# Mutating a minibinder against a PIN domain nuclease

The target was a PIN domain nuclease from the TACK group.

Target sequence: MPRQQRAVIDTNILIFDTFEDTENHAEASSLLNSLTEWIIPSLVIHEYIWALRGLGLGFREAREKTLEYLLDAKTTLVQVKLEDILHSLRRSTNFQDYNDLVILSTAQRTVKVLATYDQELRRRALSVGMQVLP

Starting binder sequence: MSIASLFERVAERGYPTPPEFLAIRILVKSGALSSGAQRELGEIFAEYERTDDRDAFRRKLRRYLRRR

Predicted structure:
Amino acid sequence: MPRQQRAVIDTNILIFDTFEDTENHAEASSLLNSLTEWIIPSLVIHEYIWALRGLGLGFREAREKTLEYLLDAKTTLVQVKLEDILHSLRRSTNFQDYNDLVILSTAQRTVKVLATYDQELRRRALSVGMQVLP
Amino acid sequence: MSIASLFERVAERGYPTPPEFLAIRILVKSGALSSGAQRELGEIFAEYERTDDRDAFRRKLRRYLRRR
Repeated sequence: MPRQQRAVIDTNILIFDTFEDTENHAEASSLLNSLTEWIIPSLVIHEYIWALRGLGLGFREAREKTLEYLLDAKTTLVQVKLEDILHSLRRSTNFQDYNDLVILSTAQRTVKVLATYDQELRRRALSVGMQVLP
Repeated sequence: MSIASLFERVAERGYPTPPEFLAIRILVKSGALSSGAQRELGEIFAEYERTDDRDAFRRKLRRYLRRR
């Protein structure tokens, strides 16, 4: 049987895949290509399109790039649940932690594999027994 | 479409908009920039988040950009 590799995708993976002028672009693109399924929390889509706005993209282009991920055959969108929100609110110590811990909770309750370049989030995921990519 | 002008826009305005702050946080936390740049920018943004001191933020960010 073909090997199946599924992961929850953090926003930074999508940003690096999108922008060729980042140091991690080639690795992020290769990682996404190697996966059989991209489990994308709905929060990640919200972060992605807002980050594109912050990077200076107009809405038409931001929409096109976002739809490319959402409509990809590998994509499974996963809704944020109350349990993810409560997990984050109970553990966050600042606003910076909140979104990361929602994403962490989503990964814990789905496939326990997280794709991220965020070192603090990597540390948290490893500490609860998850696999972290790359 | 590139990341190149984001920091210049923020420095000229003197503060980031919420979408710009989100983009910068993602880039800095994820190692999109050199490790020296990541640490320095991360400290500048973390201080701003704690203090809401736009003058200090603008000053430090402009200094950083002039050196780069």

All structures and binding effects described here were predicted by computation, and none was observed in an experiment.

Design 1. Ile26Lys with Glu49Ala was strongly disfavored by the calculation relative to the starting binder. Ile26, on binder helix 2, had rested against the target's Thr11 and Asn12, while Glu49, on helix 3, had only grazed target Phe95 and Gln96. The mutant could not be placed reliably. Burying a charged lysine may have been costly, but the mutations were not separated.

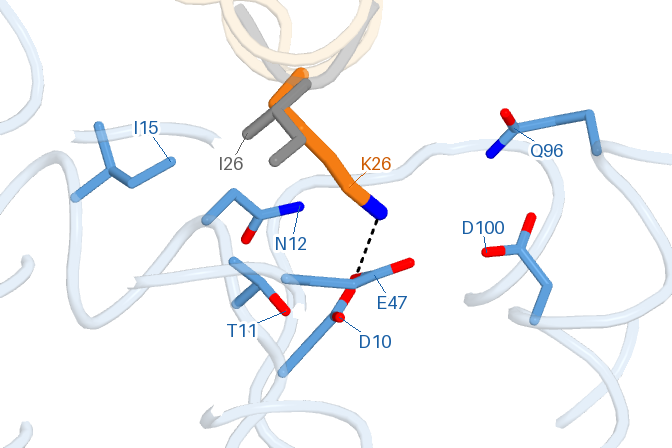
Ile26Lys, with the old side chain in gray, the new one in orange, and target residues including Thr11, Asn12 and Ile15 in blue. The close-ups each come from a single predicted structure, whose polar contacts are dashed; the description keeps to bonds found in a majority of the models.

Design 2. Arg9Thr underperformed in silico. From helix 1, the arginine had donated a hydrogen bond to the backbone of target Gly54. Threonine made no lasting contact, probably because it was too short to reach.

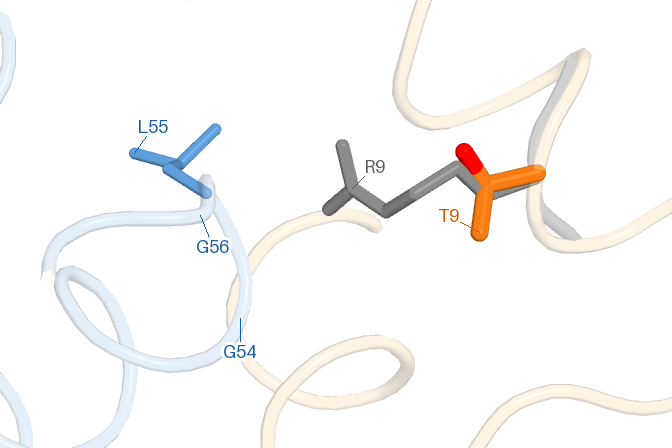
Arg9Thr beside target Gly54, Leu55 and Gly56.

Design 3. The calculation strongly disfavored Arg9Tyr. The bond to target Gly54 disappeared again, and binder Met1 lost contact with target Leu57. Size alone apparently could not replace arginine's flexible reach and hydrogen-bonding tip.

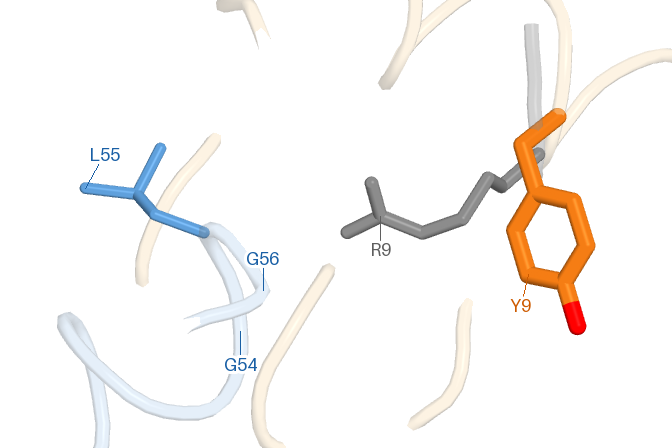
Arg9Tyr beside target Gly54, Leu55 and Gly56.

Design 4. Ile26His underperformed by a wide margin in silico. Where isoleucine had fitted against target Thr11 and Asn12, histidine left no dependable model of the complex. This single mutation suggested that the site suited an aliphatic side chain better than a polar ring, despite its polar neighbors.

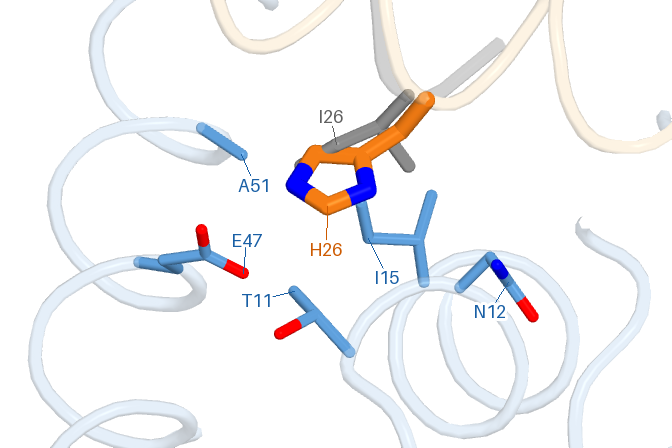
Ile26His among target Thr11, Asn12, Ile15 and Glu47.

Design 5. Leu22Val, on helix 2, was neither favored nor disfavored, so the starting binder remained the working design. Leucine had lain against target Glu47 and Trp50; valine kept Trp50 and met Ala51. Binder Pro18 also reached target Trp50, perhaps compensating for the smaller hydrophobic side chain.

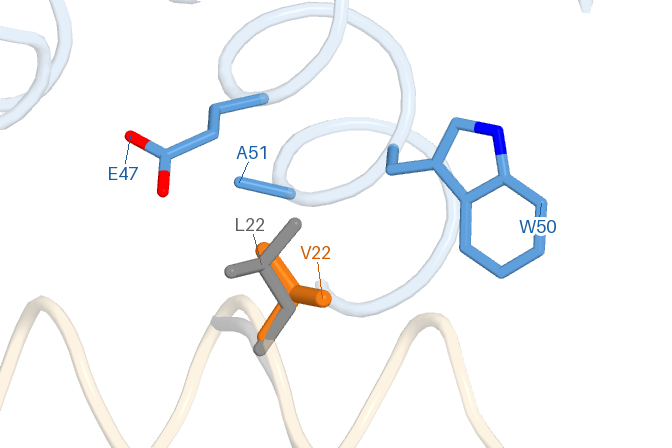
Leu22Val with target Glu47, Trp50 and Ala51.

Design 6. Lys29Arg, also on helix 2, performed about level with the working design and was not kept. Both side chains formed salt bridges with target Asp100 and Asp118, so either positive group seemed to serve. An added backbone hydrogen bond to target Gln119 brought no evident benefit.

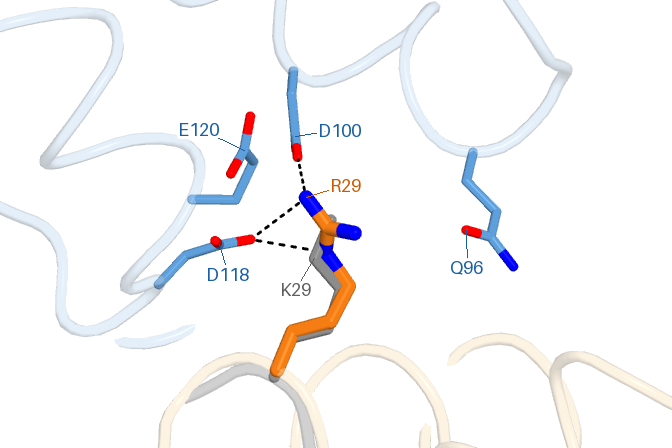
Lys29Arg near target Asp100, Asp118 and Glu120.

Design 7. Together, Pro19Leu and Leu33Ile were heavily disfavored by the calculation. Pro19, on helix 2, had sat against target Trp50 and Arg53, whereas the binder's loop residue Leu33 had only brushed target Glu23. No trustworthy binding arrangement emerged, leaving each mutation's share unknown.

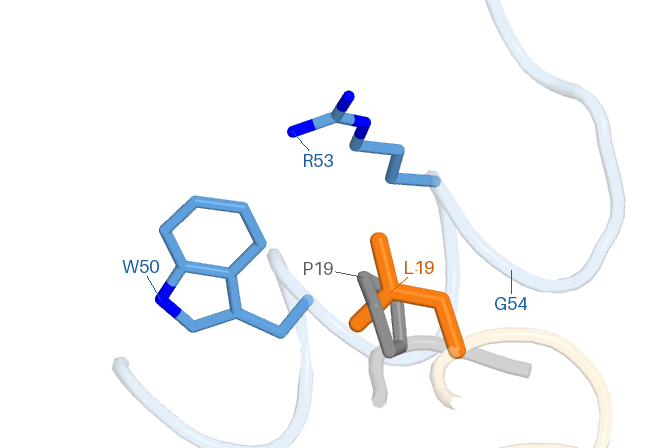
Pro19Leu with target Trp50, Arg53 and Gly54.

Design 8. Ser2Ala with Pro19Leu greatly underperformed in silico. Binder position 2, on helix 1, stayed in marginal contact, and Leu19 still met target Trp50 and Arg53. However, binder Glu20 left target Gly54 and binder Met1 left target Leu57, even as Ile26 gained contacts. Proline's rigid ring may have helped position helix 2, although Pro19Leu was never tried alone.

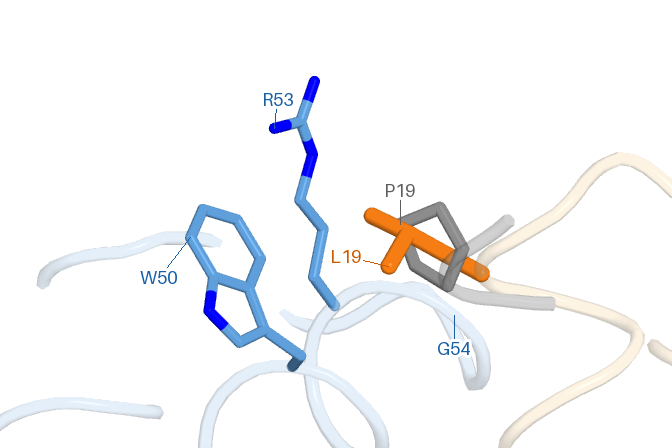
Pro19Leu alongside target Trp50, Arg53 and Gly54.

Design 9. The calculation was essentially indifferent to Ser2Asp, which was not retained. Serine's faint contact with target Asp21 vanished, while binder Arg25 gained a hydrogen bond to the backbone of target Gln96. The serine had apparently contributed little.

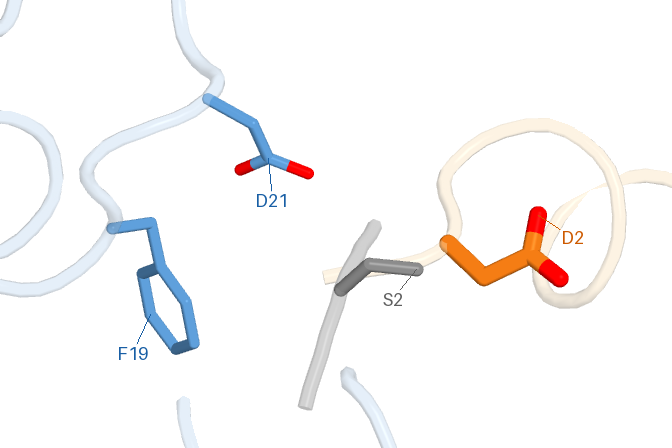
Ser2Asp near target Phe19 and Asp21.

Design 10. Leu22Asn was sharply disfavored by the calculation. Leucine had covered target Glu47 and Trp50, but the mutant found no convincing placement. Asparagine is similar in size and valine had been tolerated, so the likely problem was a polar amide against the tryptophan ring.

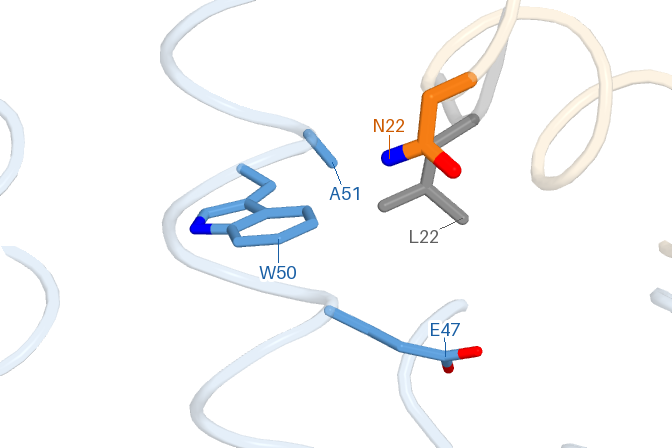
Leu22Asn with target Glu47, Trp50 and Ala51.

Design 11. Ala32Gly outperformed the starting binder in silico and became the working design. This loop position traded contact with target Phe16 for a backbone-to-backbone hydrogen bond with target Glu23. The binder's Met1, Ser2 and Ile3 also engaged target Lys65, Asp21 and Thr22, respectively, while binder Ala23 left target Gly54. Glycine permits backbone angles that are difficult for alanine, which may have let the loop settle differently.

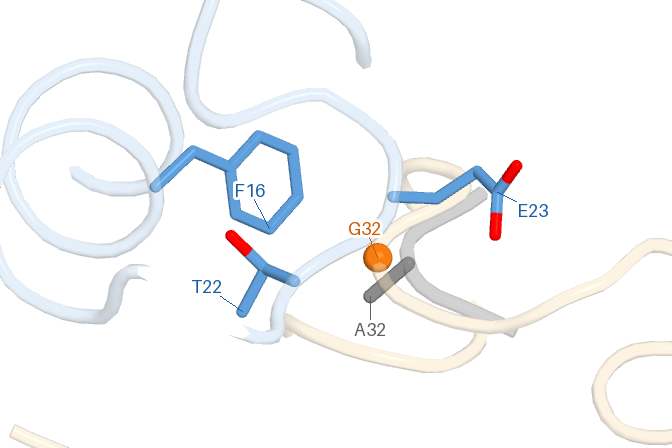
Ala32Gly beside target Phe16, Thr22 and Glu23.

Design 12. Leu22Asp severely underperformed the new working design in silico. Leucine had nestled among target Glu47, Trp50 and Ala51; with aspartate, no reliable complex was predicted. A carboxylate there would plausibly be costly to strip of water and be repelled by Glu47.

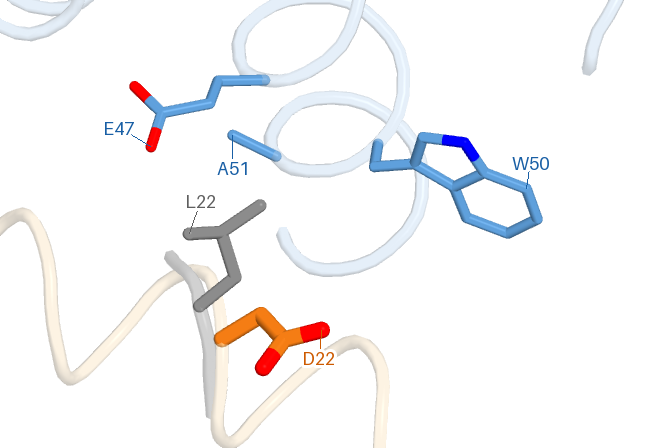
Leu22Asp with target Glu47, Trp50 and Ala51.

Design 13. Ser2Ile with Ser30Ala was favored by the calculation, and both were carried forward. Ser2 had hydrogen-bonded to target Asp21; isoleucine did so through its backbone and added hydrophobic contact with target Phe19 and Leu55, while binder Met1 withdrew from Phe19 and other contacts. On helix 2, Ala30 gave up serine's hydrogen bond to target Asn12, stayed against target Asn12, Phe16 and Tyr117, and bonded through its backbone to target Asn24. Either mutation, or both, could have supplied the gain.

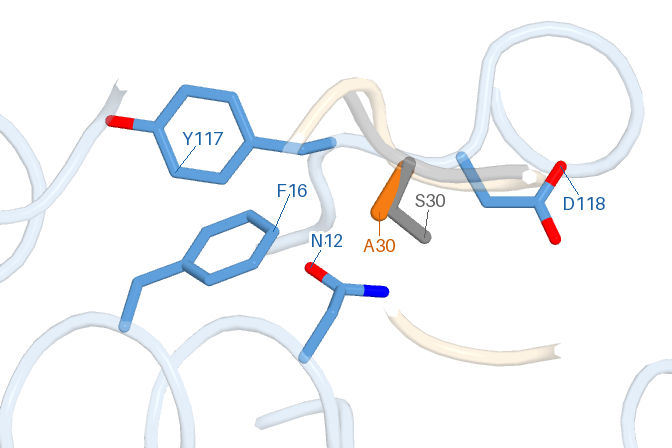
Ser30Ala among target Asn12, Phe16 and Tyr117.

Design 14. The calculation heavily disfavored Ile26Asp. Isoleucine had leaned on target Asn12 and Ile15, whereas aspartate held no stable contact, and binder Pro19 came away from target Trp50 and Arg53. A charge in this snug site seemed to unsettle helix 2 well beyond the mutation.

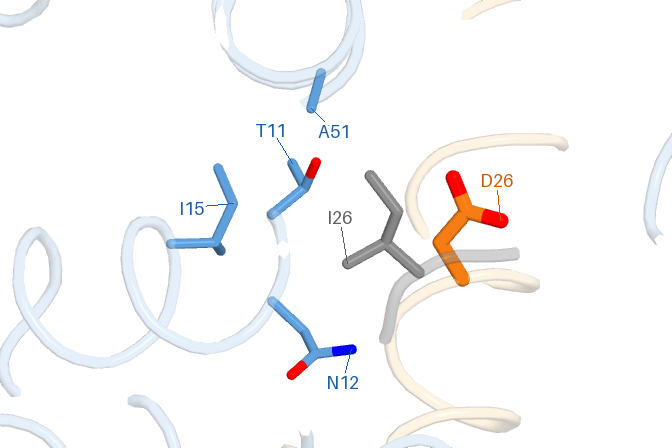
Ile26Asp near target Thr11, Asn12 and Ile15.

Design 15. Ile24Leu outperformed the working design in silico and was adopted. Neither residue at this helix 2 position contacted the target consistently. Binder Arg9 gained a hydrogen bond to the backbone of target Leu55, but binder Ile3 lost contacts and Lys29 lost its salt bridge to target Asp100. The contacts did not clearly explain the gain; altered packing within the binder was one possibility.

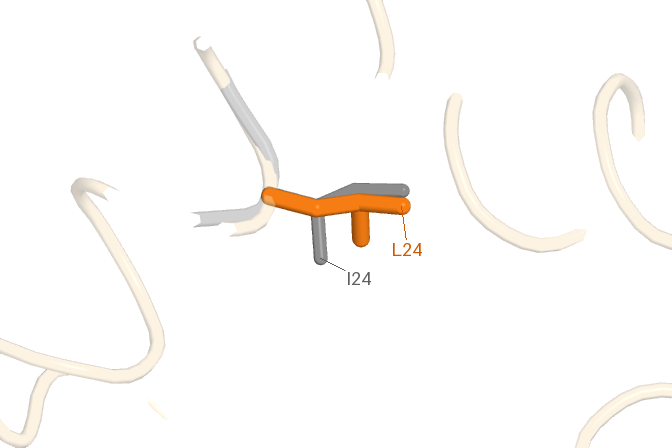
Ile24Leu, with no target residue close enough to be drawn.

Design 16. Ala37Tyr and Glu49Ala, both on helix 3, were strongly disfavored as a pair. Position 37 had no persistent target contact before or after. Ala49 still touched target Gln96 and removed a negative charge near target Asp97 and Glu120, but its backbone no longer bonded to target Asn94. Binder Arg9 also lost its bond to target Leu55. Any relief of repulsion was apparently outweighed, though by which mutation remained unclear.

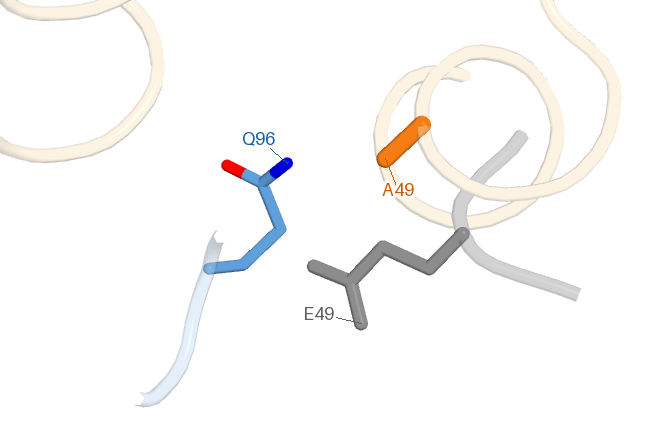
Glu49Ala near target Gln96, with the old binder laid onto the new pose.

Design 17. Combining Leu22Asp with Glu49Ala gave a design that greatly underperformed in silico. Leucine's fit against target Glu47, Trp50 and Ala51 dwindled to a brush with Trp50, and Ala49 scarcely reached target Gln96. Binder Arg25 lost its salt bridge to target Asp100. Given design 12, the aspartate alone could have accounted for the decline.

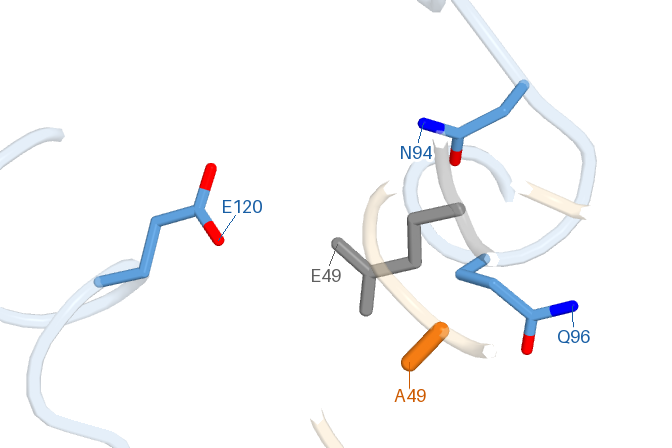
Glu49Ala with target Asn94, Gln96 and Glu120.

Design 18. Gly31Asn was strongly disfavored by the calculation. The loop glycine had hardly touched target Asn24, whereas asparagine made backbone hydrogen bonds to target Asn24 and Tyr117 and lay against the latter. Yet binder Ile2, Arg9 and Arg25 lost hydrogen bonds to target Asp21, Leu55 and Gln96, respectively. The local gains may have come at the price of shifting the rest of the binder.

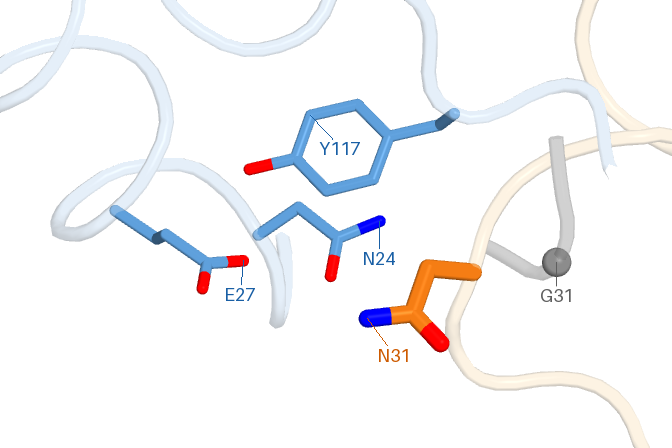
Gly31Asn near target Asn24, Glu27 and Tyr117.

Design 19. Leu22Asp with Gly31Asn underperformed by a large margin in silico. Asp22 kept none of leucine's steady contacts, and Asn31, like glycine, merely skimmed target Asn24. Binder Arg9 lost its bonds to target Gly54 and Leu55, and binder Pro19 left target Trp50. Each mutation had been disfavored alone, and neither rescued the other.

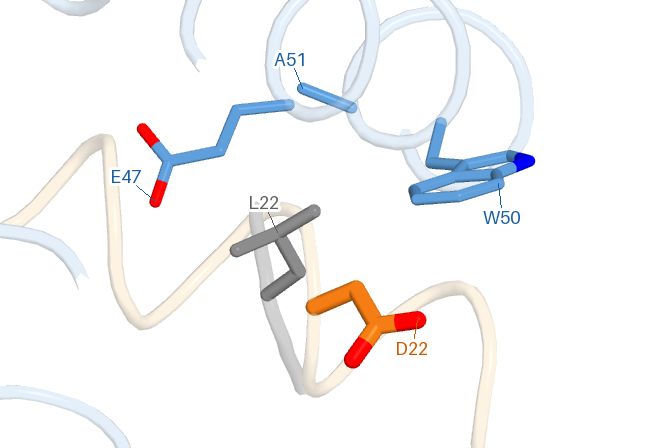
Leu22Asp alongside target Glu47, Trp50 and Ala51.

The best overall was design 15, carrying Ser2Ile, Ile24Leu, Ser30Ala and Ala32Gly. It far outperformed the starting binder in silico, and its interface was predicted with confidence.

Final binder sequence: MIIASLFERVAERGYPTPPEFLALRILVKAGGLSSGAQRELGEIFAEYERTDDRDAFRRKLRRYLRRR

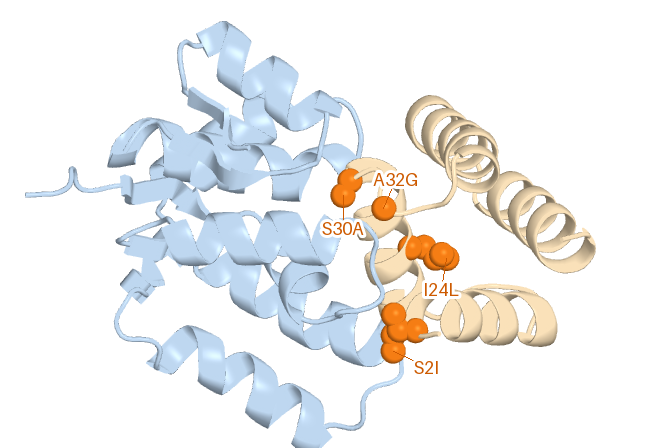
The final complex, with the target in pale blue, the binder in pale orange, and side chains that differ from the start as orange spheres.

The predictions favored a binder whose helix 2 laid nonpolar side chains along the target: Pro19 against target Trp50 and Arg53, leucine or valine at 22 against target Trp50 and Ala51, and Ile26 against target Thr11 and Asn12. Small alanines at binder positions 23 and 30 completed this face, although neither was tested alone. Beside it, binder Arg25 and either lysine or arginine at 29 complemented the target's acidic patch of Asp100, Asp118 and Glu120.

Elsewhere on the binder, the predictions favored Arg9 reaching the backbone of target Gly54 and Leu55, glycines at loop positions 31 and 32, and leucine at 24. Ile2, covering target Phe19 and Leu55, was favored together with Ala30. The clearest things to avoid were polar or charged residues at 22 and 26, threonine or tyrosine at 9, and asparagine at 31. Designs that replaced Pro19 or Glu49 were also disfavored, but always carried a second mutation, so the case for keeping those residues was less certain.